# Mutating a minibinder against an HPt domain-containing protein

The target is an HPt domain-containing protein from Acidobacteriota.

Target sequence: MAEQLNGTTLELEVALSRVGGDAELLKEIASLFLEEYPKVLMDLRDALTREDGRLLERTAHGLKGSVSNFGARAAVEAAFRLENMGRARQFNEVDRALNTLEHALAALRPELESL

Starting minibinder: MKKDKKKRKEIIKLLIKLLRLLIRLEKTTKDPEIIEMVFKAFREKLDSSDPDDADWIRFFYDVLYRKFKRRIEEEEKK

All structures and binding outcomes here come from computation, not measurement.

## Step 1: F59Y and R66Q

What would you anticipate from trying F59Y and R66Q in the binder? A large decline in predicted binding.

Both positions are on the binder's helix 3. F59 rests against the target's F33, V40, G62 and S66, and tyrosine keeps all but G62. Its hydroxyl may sit poorly in this largely nonpolar patch. Neutral glutamine also gives up R66's salt bridge to the target's E36. Either mutation could be responsible, and the starting design stays.

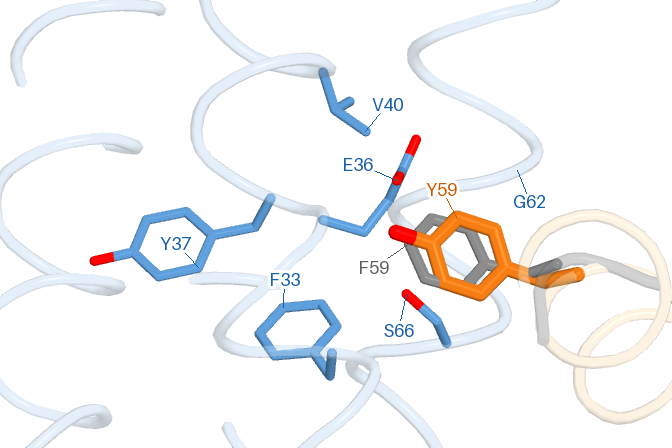
F59Y, with the old side chain gray, the new one orange, and target residues including F33, V40, G62 and S66 blue. Only one of the repeated predictions is pictured each time, with dashes for its possible hydrogen bonds; a bond that most other predictions lack is treated as absent in the text.

## Step 2: R20L

Should you expect R20L to boost binding? No, expect a decline.

On the binder's helix 1, R20 forms a salt bridge with the target's D22 and leans on its L25. Leucine keeps the L25 contact, which the binder's I16 now shares, but cannot pair with aspartate. The lost charge probably explains the cost, so R20 stays.

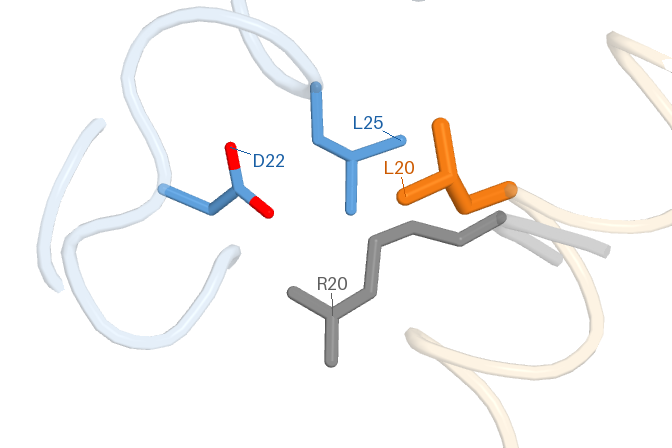
R20L beside the target's D22 and L25.

## Step 3: I16V and F59K

Is binding enhanced by I16V with F59K? No, it is predicted to be greatly diminished.

The variant has no reliable bound structure, so only the old contacts offer clues. Valine shortens a helix 1 side chain that touches the target's V19, while lysine puts a charge where a ring met the target's F33 and V40. Burying that charge would likely be costly. Neither mutation is kept.

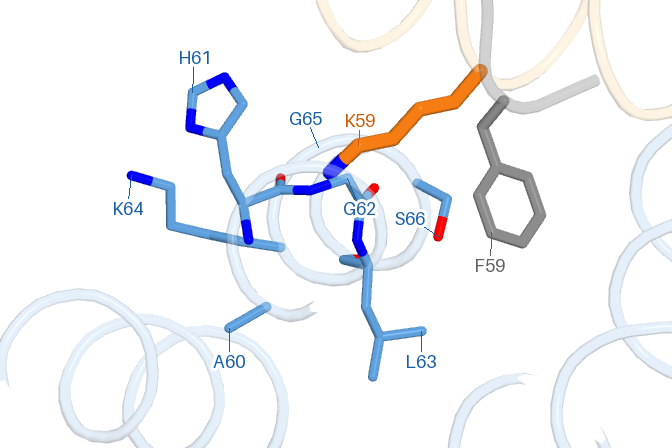
F59K laid onto the earlier design's pose, near the target's G62, L63 and S66.

## Step 4: I16D and F59V

Is binding preserved with I16D and F59V? No, the prediction is sharply reduced.

Again, the binder cannot be placed with confidence. Aspartate would be a poor neighbor for the target's greasy V19, and valine, though nonpolar, may be too small to replace a ring spanning the target's F33, V40 and S66. The starting design remains the best design so far.

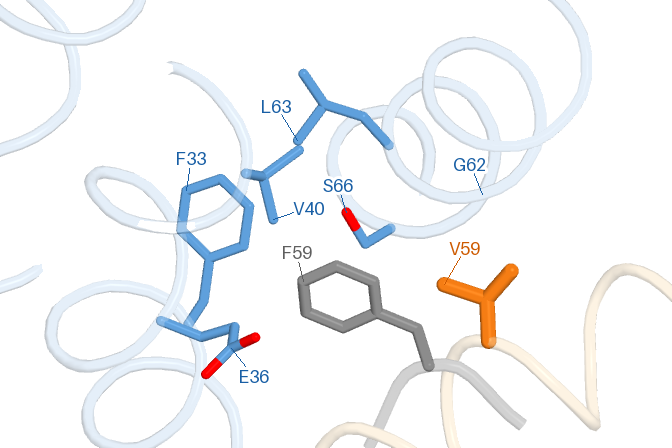
F59V laid onto the earlier design's pose, among the target's F33, V40, G62 and S66.

## Step 5: F60Q

Which bin does F60Q belong in: stronger binder, weaker binder or no change? A much weaker binder, by prediction.

F60, on the binder's helix 3, nestles against the target's I29, L32, F33 and S66. With polar glutamine there, no convincing complex emerges. This mutation comes alone, so it points directly to F60 as a likely hydrophobic anchor, and the phenylalanine stays.

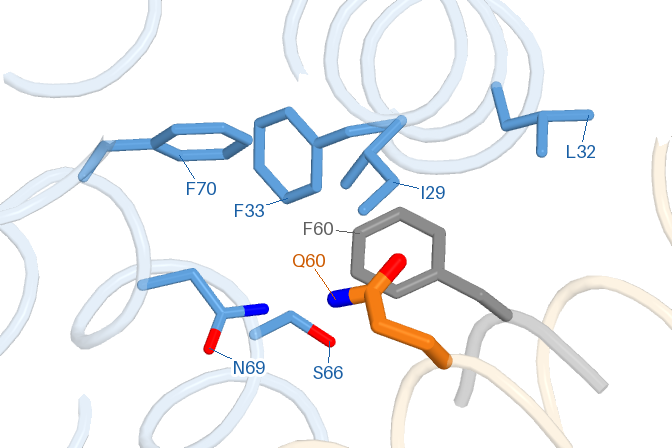
F60Q with the target's I29, L32, F33 and S66.

## Step 6: I12Y and R20K

If you tried I12Y with R20K, what outcome would you anticipate? A predicted improvement.

I12, on the binder's helix 1, has no lasting contact with the target, but tyrosine reaches far enough to hydrogen bond to the backbone of the target's R18. Lysine at position 20 keeps both the salt bridge to the target's D22 and the contact with its L25, and also packs against D22. Elsewhere, the binder's V63 loses touch with the target's L32.

The new hydrogen bond is a plausible source of the gain, though neither mutation is tested alone. Both carry forward in the best design so far.

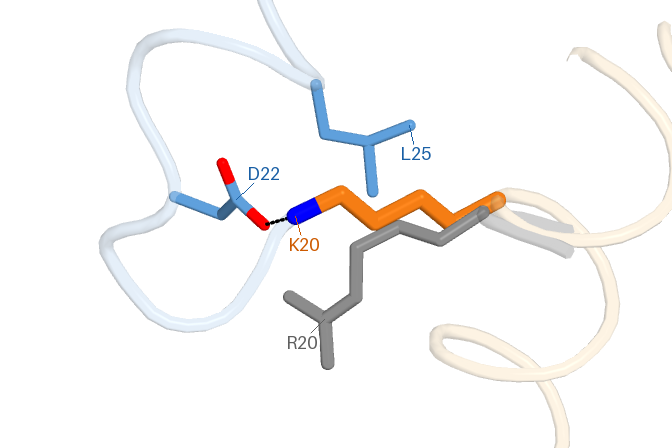
R20K next to the target's D22 and L25.

## Step 7: Y12M and I57V

Are Y12M and I57V likely to boost binding? No, a decline is predicted.

Methionine has no hydroxyl, and the hydrogen bond to the target's R18 backbone disappears with no steady contact in its place. Binder position 57, on helix 3, has no lasting target contact before or after. That makes Y12M the likelier cause, although I57V could affect the binder's own packing. Both are dropped.

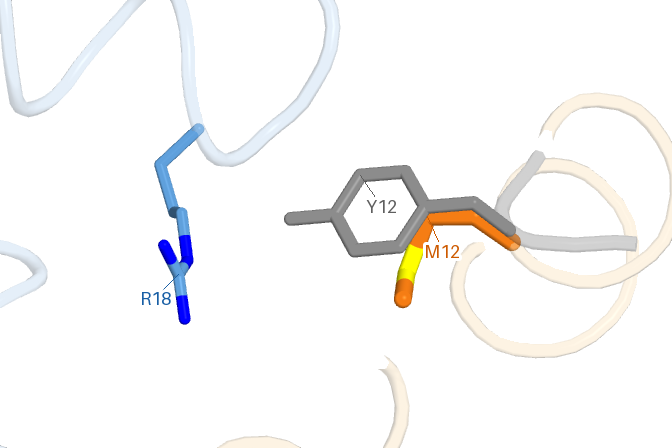
Y12M near the target's R18.

## Step 8: D55Y

Does D55Y enhance binding to the target? No, predicted binding is essentially unaltered.

D55, on the binder's helix 3, touches the target's H61 and hydrogen bonds to it. Tyrosine loses that bond but lies across the target's H61, K64 and G65. Broader packing seems to offset the lost polar interaction, and with no clear gain, D55 stays.

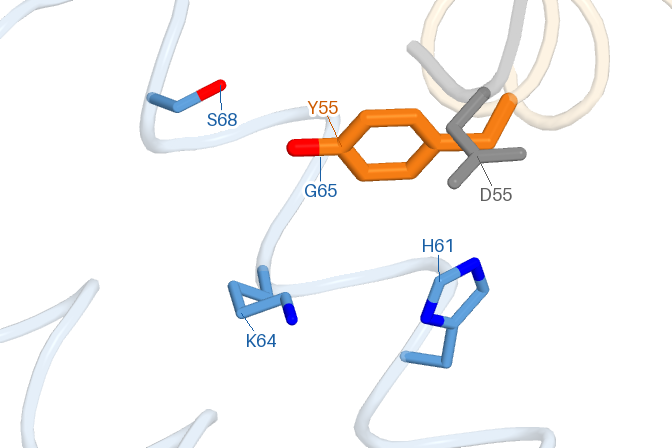
D55Y alongside the target's H61, K64, G65 and S68.

## Step 9: W56G

Is binding preserved in the W56G variant? No, computed binding is greatly reduced.

In the best design so far, W56 on helix 3 spreads over the target's R18, I29, G65 and N69. Glycine only grazes G65, S66 and N69. New contacts appear, from the binder's Y12, F59 and V63 to the target's N69, E36 and L32 respectively, but apparently cannot replace the large ring. Glycine may also loosen the helix. W56 is retained.

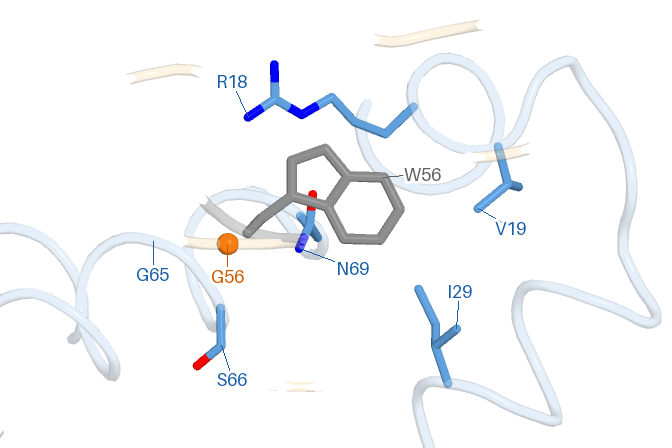
W56G amid the target's R18, I29, G65 and N69.

## Step 10: D55L and K67Y

Would you sort D55L with K67Y under stronger, weaker or no change? Far weaker, according to the prediction.

No trustworthy binding arrangement is found. Leucine cannot make D55's hydrogen bond to the target's H61, and tyrosine cannot make the salt bridge from K67, on helix 3, to the target's E35. Since position 55 tolerates tyrosine, suspicion leans toward K67Y, but leucine need not behave the same way. Neither goes forward.

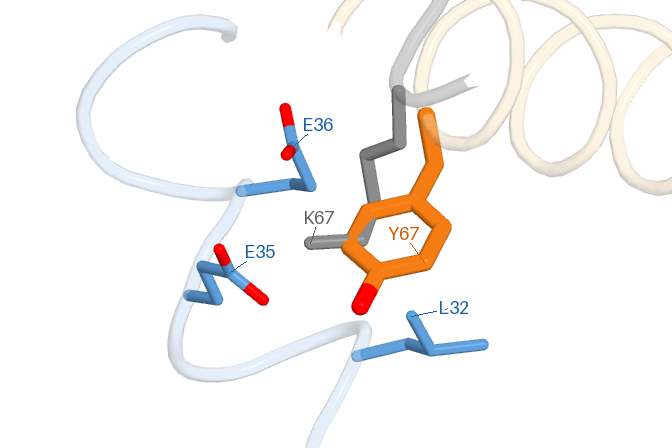
K67Y laid onto the earlier design's pose, by the target's L32, E35 and E36.

## Step 11: Y12F and D55N

What would you anticipate from Y12F with D55N? A decline in modelled binding.

Both positions lose a hydrogen bond. Phenylalanine, lacking the hydroxyl, just brushes the target's R18 and G20, and asparagine hardly reaches its H61. The binder's I16 and L19 pick up the target's L25, while W56 slips off the target's I29. The result fits a useful role for the Y12 hydroxyl without isolating it, and the pair is set aside.

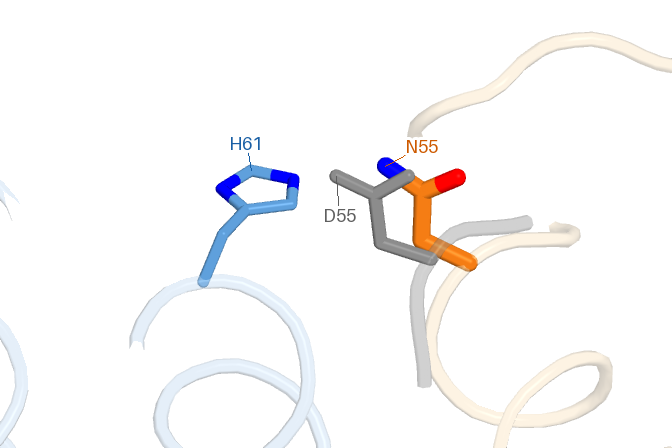
D55N beside the target's H61.

## Step 12: I16Y and K27E

Should you expect a boost from I16Y and K27E? No, expect a steep decline.

These helix 1 mutations leave the binder's placement uncertain. Tyrosine may be too bulky for the space beside the target's V19. The binder's K27 by now only skims the target's E28, but glutamate there would bring like charges together. The best design so far is unchanged.

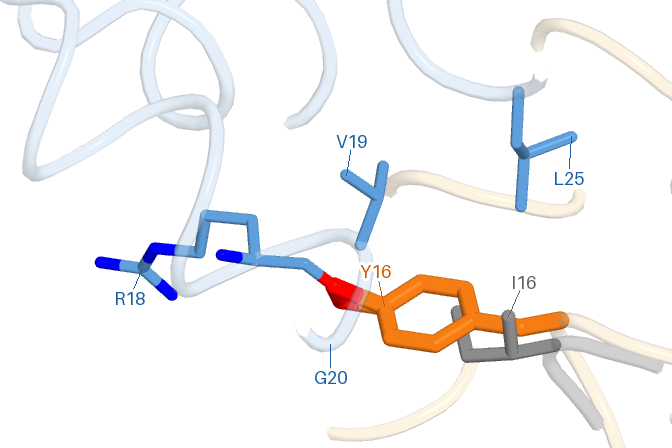
I16Y with the target's R18, V19, G20 and L25.

## Step 13: F59A and L64F

Is binding enhanced by F59A with L64F? No, it is heavily diminished in the prediction.

Alanine removes the ring that meets the target's F33 and V40. Farther along the binder's helix 3, phenylalanine enlarges a side chain already touching the target's L32. A cavity at one site and crowding at the other are plausible, but there is no dependable complex to check. Both mutations are discarded.

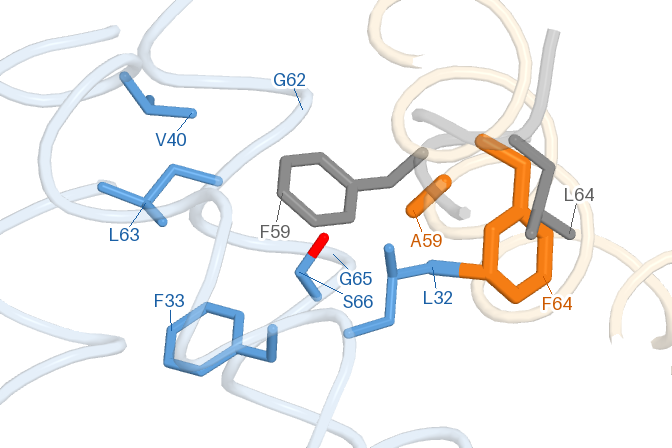
F59A and L64F with the target's L32, F33, V40 and S66.

## Step 14: Y12W

Does the Y12W variant preserve binding? No, predicted binding falls a long way.

Tryptophan lies against the target's R18 but loses tyrosine's hydrogen bond to that backbone. The binder's V63 regains the target's L32, while W56 loses the target's I29. An aromatic ring alone seems insufficient here, although the contacts do not fully explain why the drop is so large. Y12 stays.

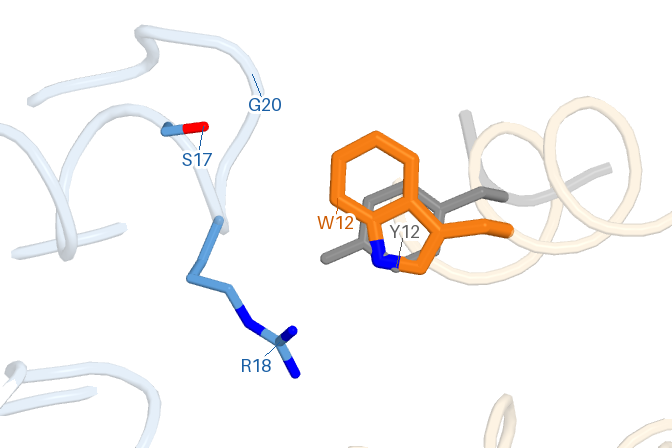
Y12W near the target's S17, R18 and G20.

## Step 15: L19R and L64F

Where do L19R and L64F land: stronger binder, weaker binder or no change? A far weaker predicted binder.

L19, on the binder's helix 1, touches the target's I29, so arginine would bring a charge to a nonpolar contact. L64F may again crowd the target's L32. With no credible bound structure and neither mutation tried alone, the blame cannot be divided. Both leucines remain.

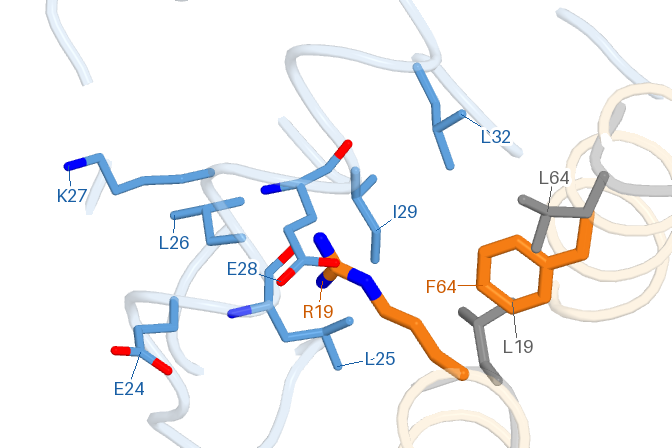
L19R and L64F laid onto the earlier design's pose, near the target's L25, E28, I29 and L32.

## Step 16: R70K

If you tried R70K, what would you anticipate for binding? Essentially no predicted change.

R70, on the binder's helix 3, sits near the target's similarly charged K39. Lysine makes no steady target contact, so any relief from repulsion appears too small to matter. R70 is left in place.

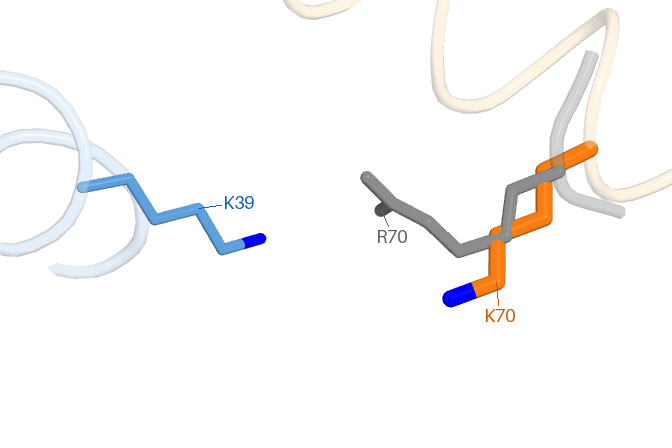
R70K and the target's K39.

## Step 17: F59K and L64V

Would you expect F59K with L64V to boost binding? No, a large decline is predicted.

Lysine again replaces the ring facing the target's F33 and V40, and valine shortens the binder's reach toward the target's L32. The variant settles into no reliable pose. Seeing this with two different partner mutations strengthens the case against F59K, though L64V may contribute. Neither is adopted.

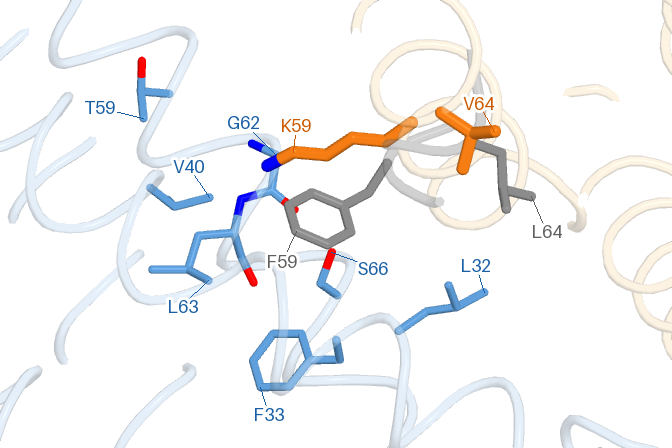
F59K and L64V with the target's L32, F33, V40 and G62.

## Step 18: I23L and F59E

Do I23L and F59E enhance binding? No, modelled binding is severely diminished.

I23, on the binder's helix 1, rests against the target's E28, and leucine is a chemically mild substitute. Glutamate at binder position 59 is the likelier problem, since a negative charge should suit that nonpolar patch no better than a positive one. No well-defined complex is available to confirm this, and both are dropped.

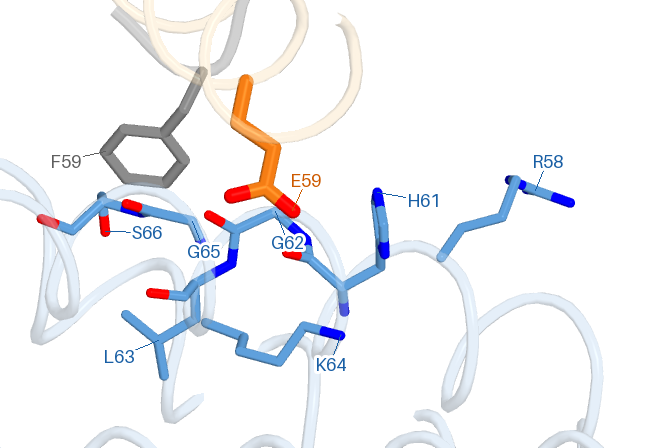
F59E laid onto the earlier design's pose, near the target's H61, G62, L63 and S66.

## Step 19: I16L

Is binding preserved in the I16L variant? Preserved and improved, the prediction says.

Leucine keeps isoleucine's contact with the target's V19 and also reaches its L25, which the binder's L19 now touches too. The two side chains are the same size, but leucine branches farther from the backbone, which probably fits this nonpolar surface better. I16L is kept.

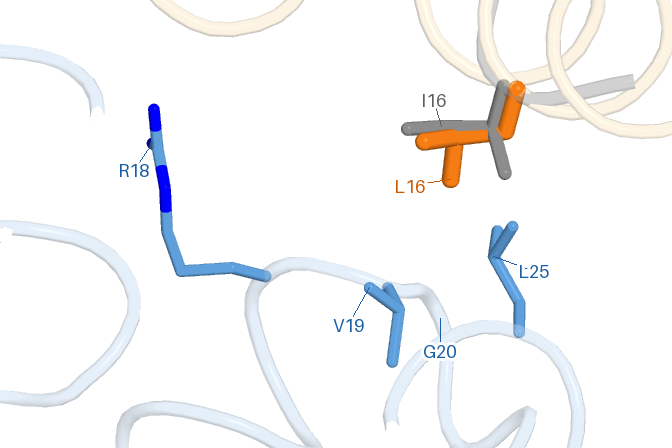
I16L among the target's R18, V19, G20 and L25.

## The design with I12Y, I16L and R20K

The best design overall carries I12Y, I16L and R20K. It is predicted to bind far better than the start, and its interface is modelled with confidence.

Final sequence: MKKDKKKRKEIYKLLLKLLKLLIRLEKTTKDPEIIEMVFKAFREKLDSSDPDDADWIRFFYDVLYRKFKRRIEEEEKK

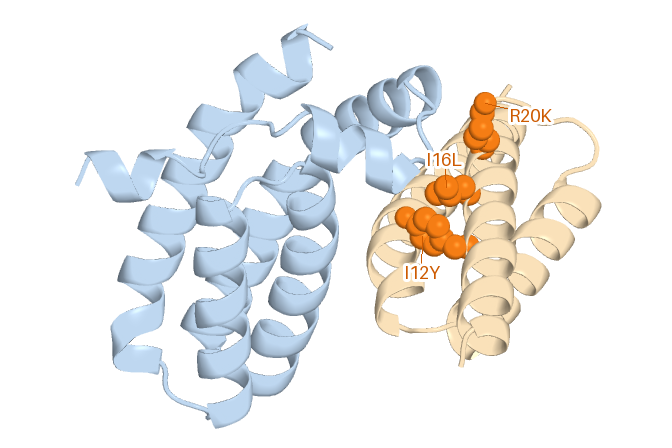
The whole final complex, with the target pale blue, the binder pale orange, and side chains that differ from the start as orange spheres.

## What this target wants from a binder

The predictions favor an aromatic core on the binder's helix 3: W56 against the target's I29, G65 and N69, F59 against its F33, V40, G62 and S66, and F60 against its I29, L32, F33 and S66. Single mutations support the roles of W56 and F60. Every variant replacing F59 fares far worse, though each carries a second mutation.

On helix 1, they favor tyrosine at position 12 to hydrogen bond with the target's R18 backbone, leucine at 16 to fit its V19 and L25, and a positive charge at 20 to pair with its D22. The best design also keeps L19 and L64 against the target's L25 and L32, and R66 and K67 opposite the target's E36 and E35, though the evidence for these comes from paired mutations. Binder position 55 tolerates tyrosine and position 70 tolerates lysine.

The predictions argue against shrinking the core rings, putting polar or charged groups into nonpolar contacts, adding bulk at binder positions 16 or 64, and giving up the Y12 hydrogen bond or the salt bridges around the core.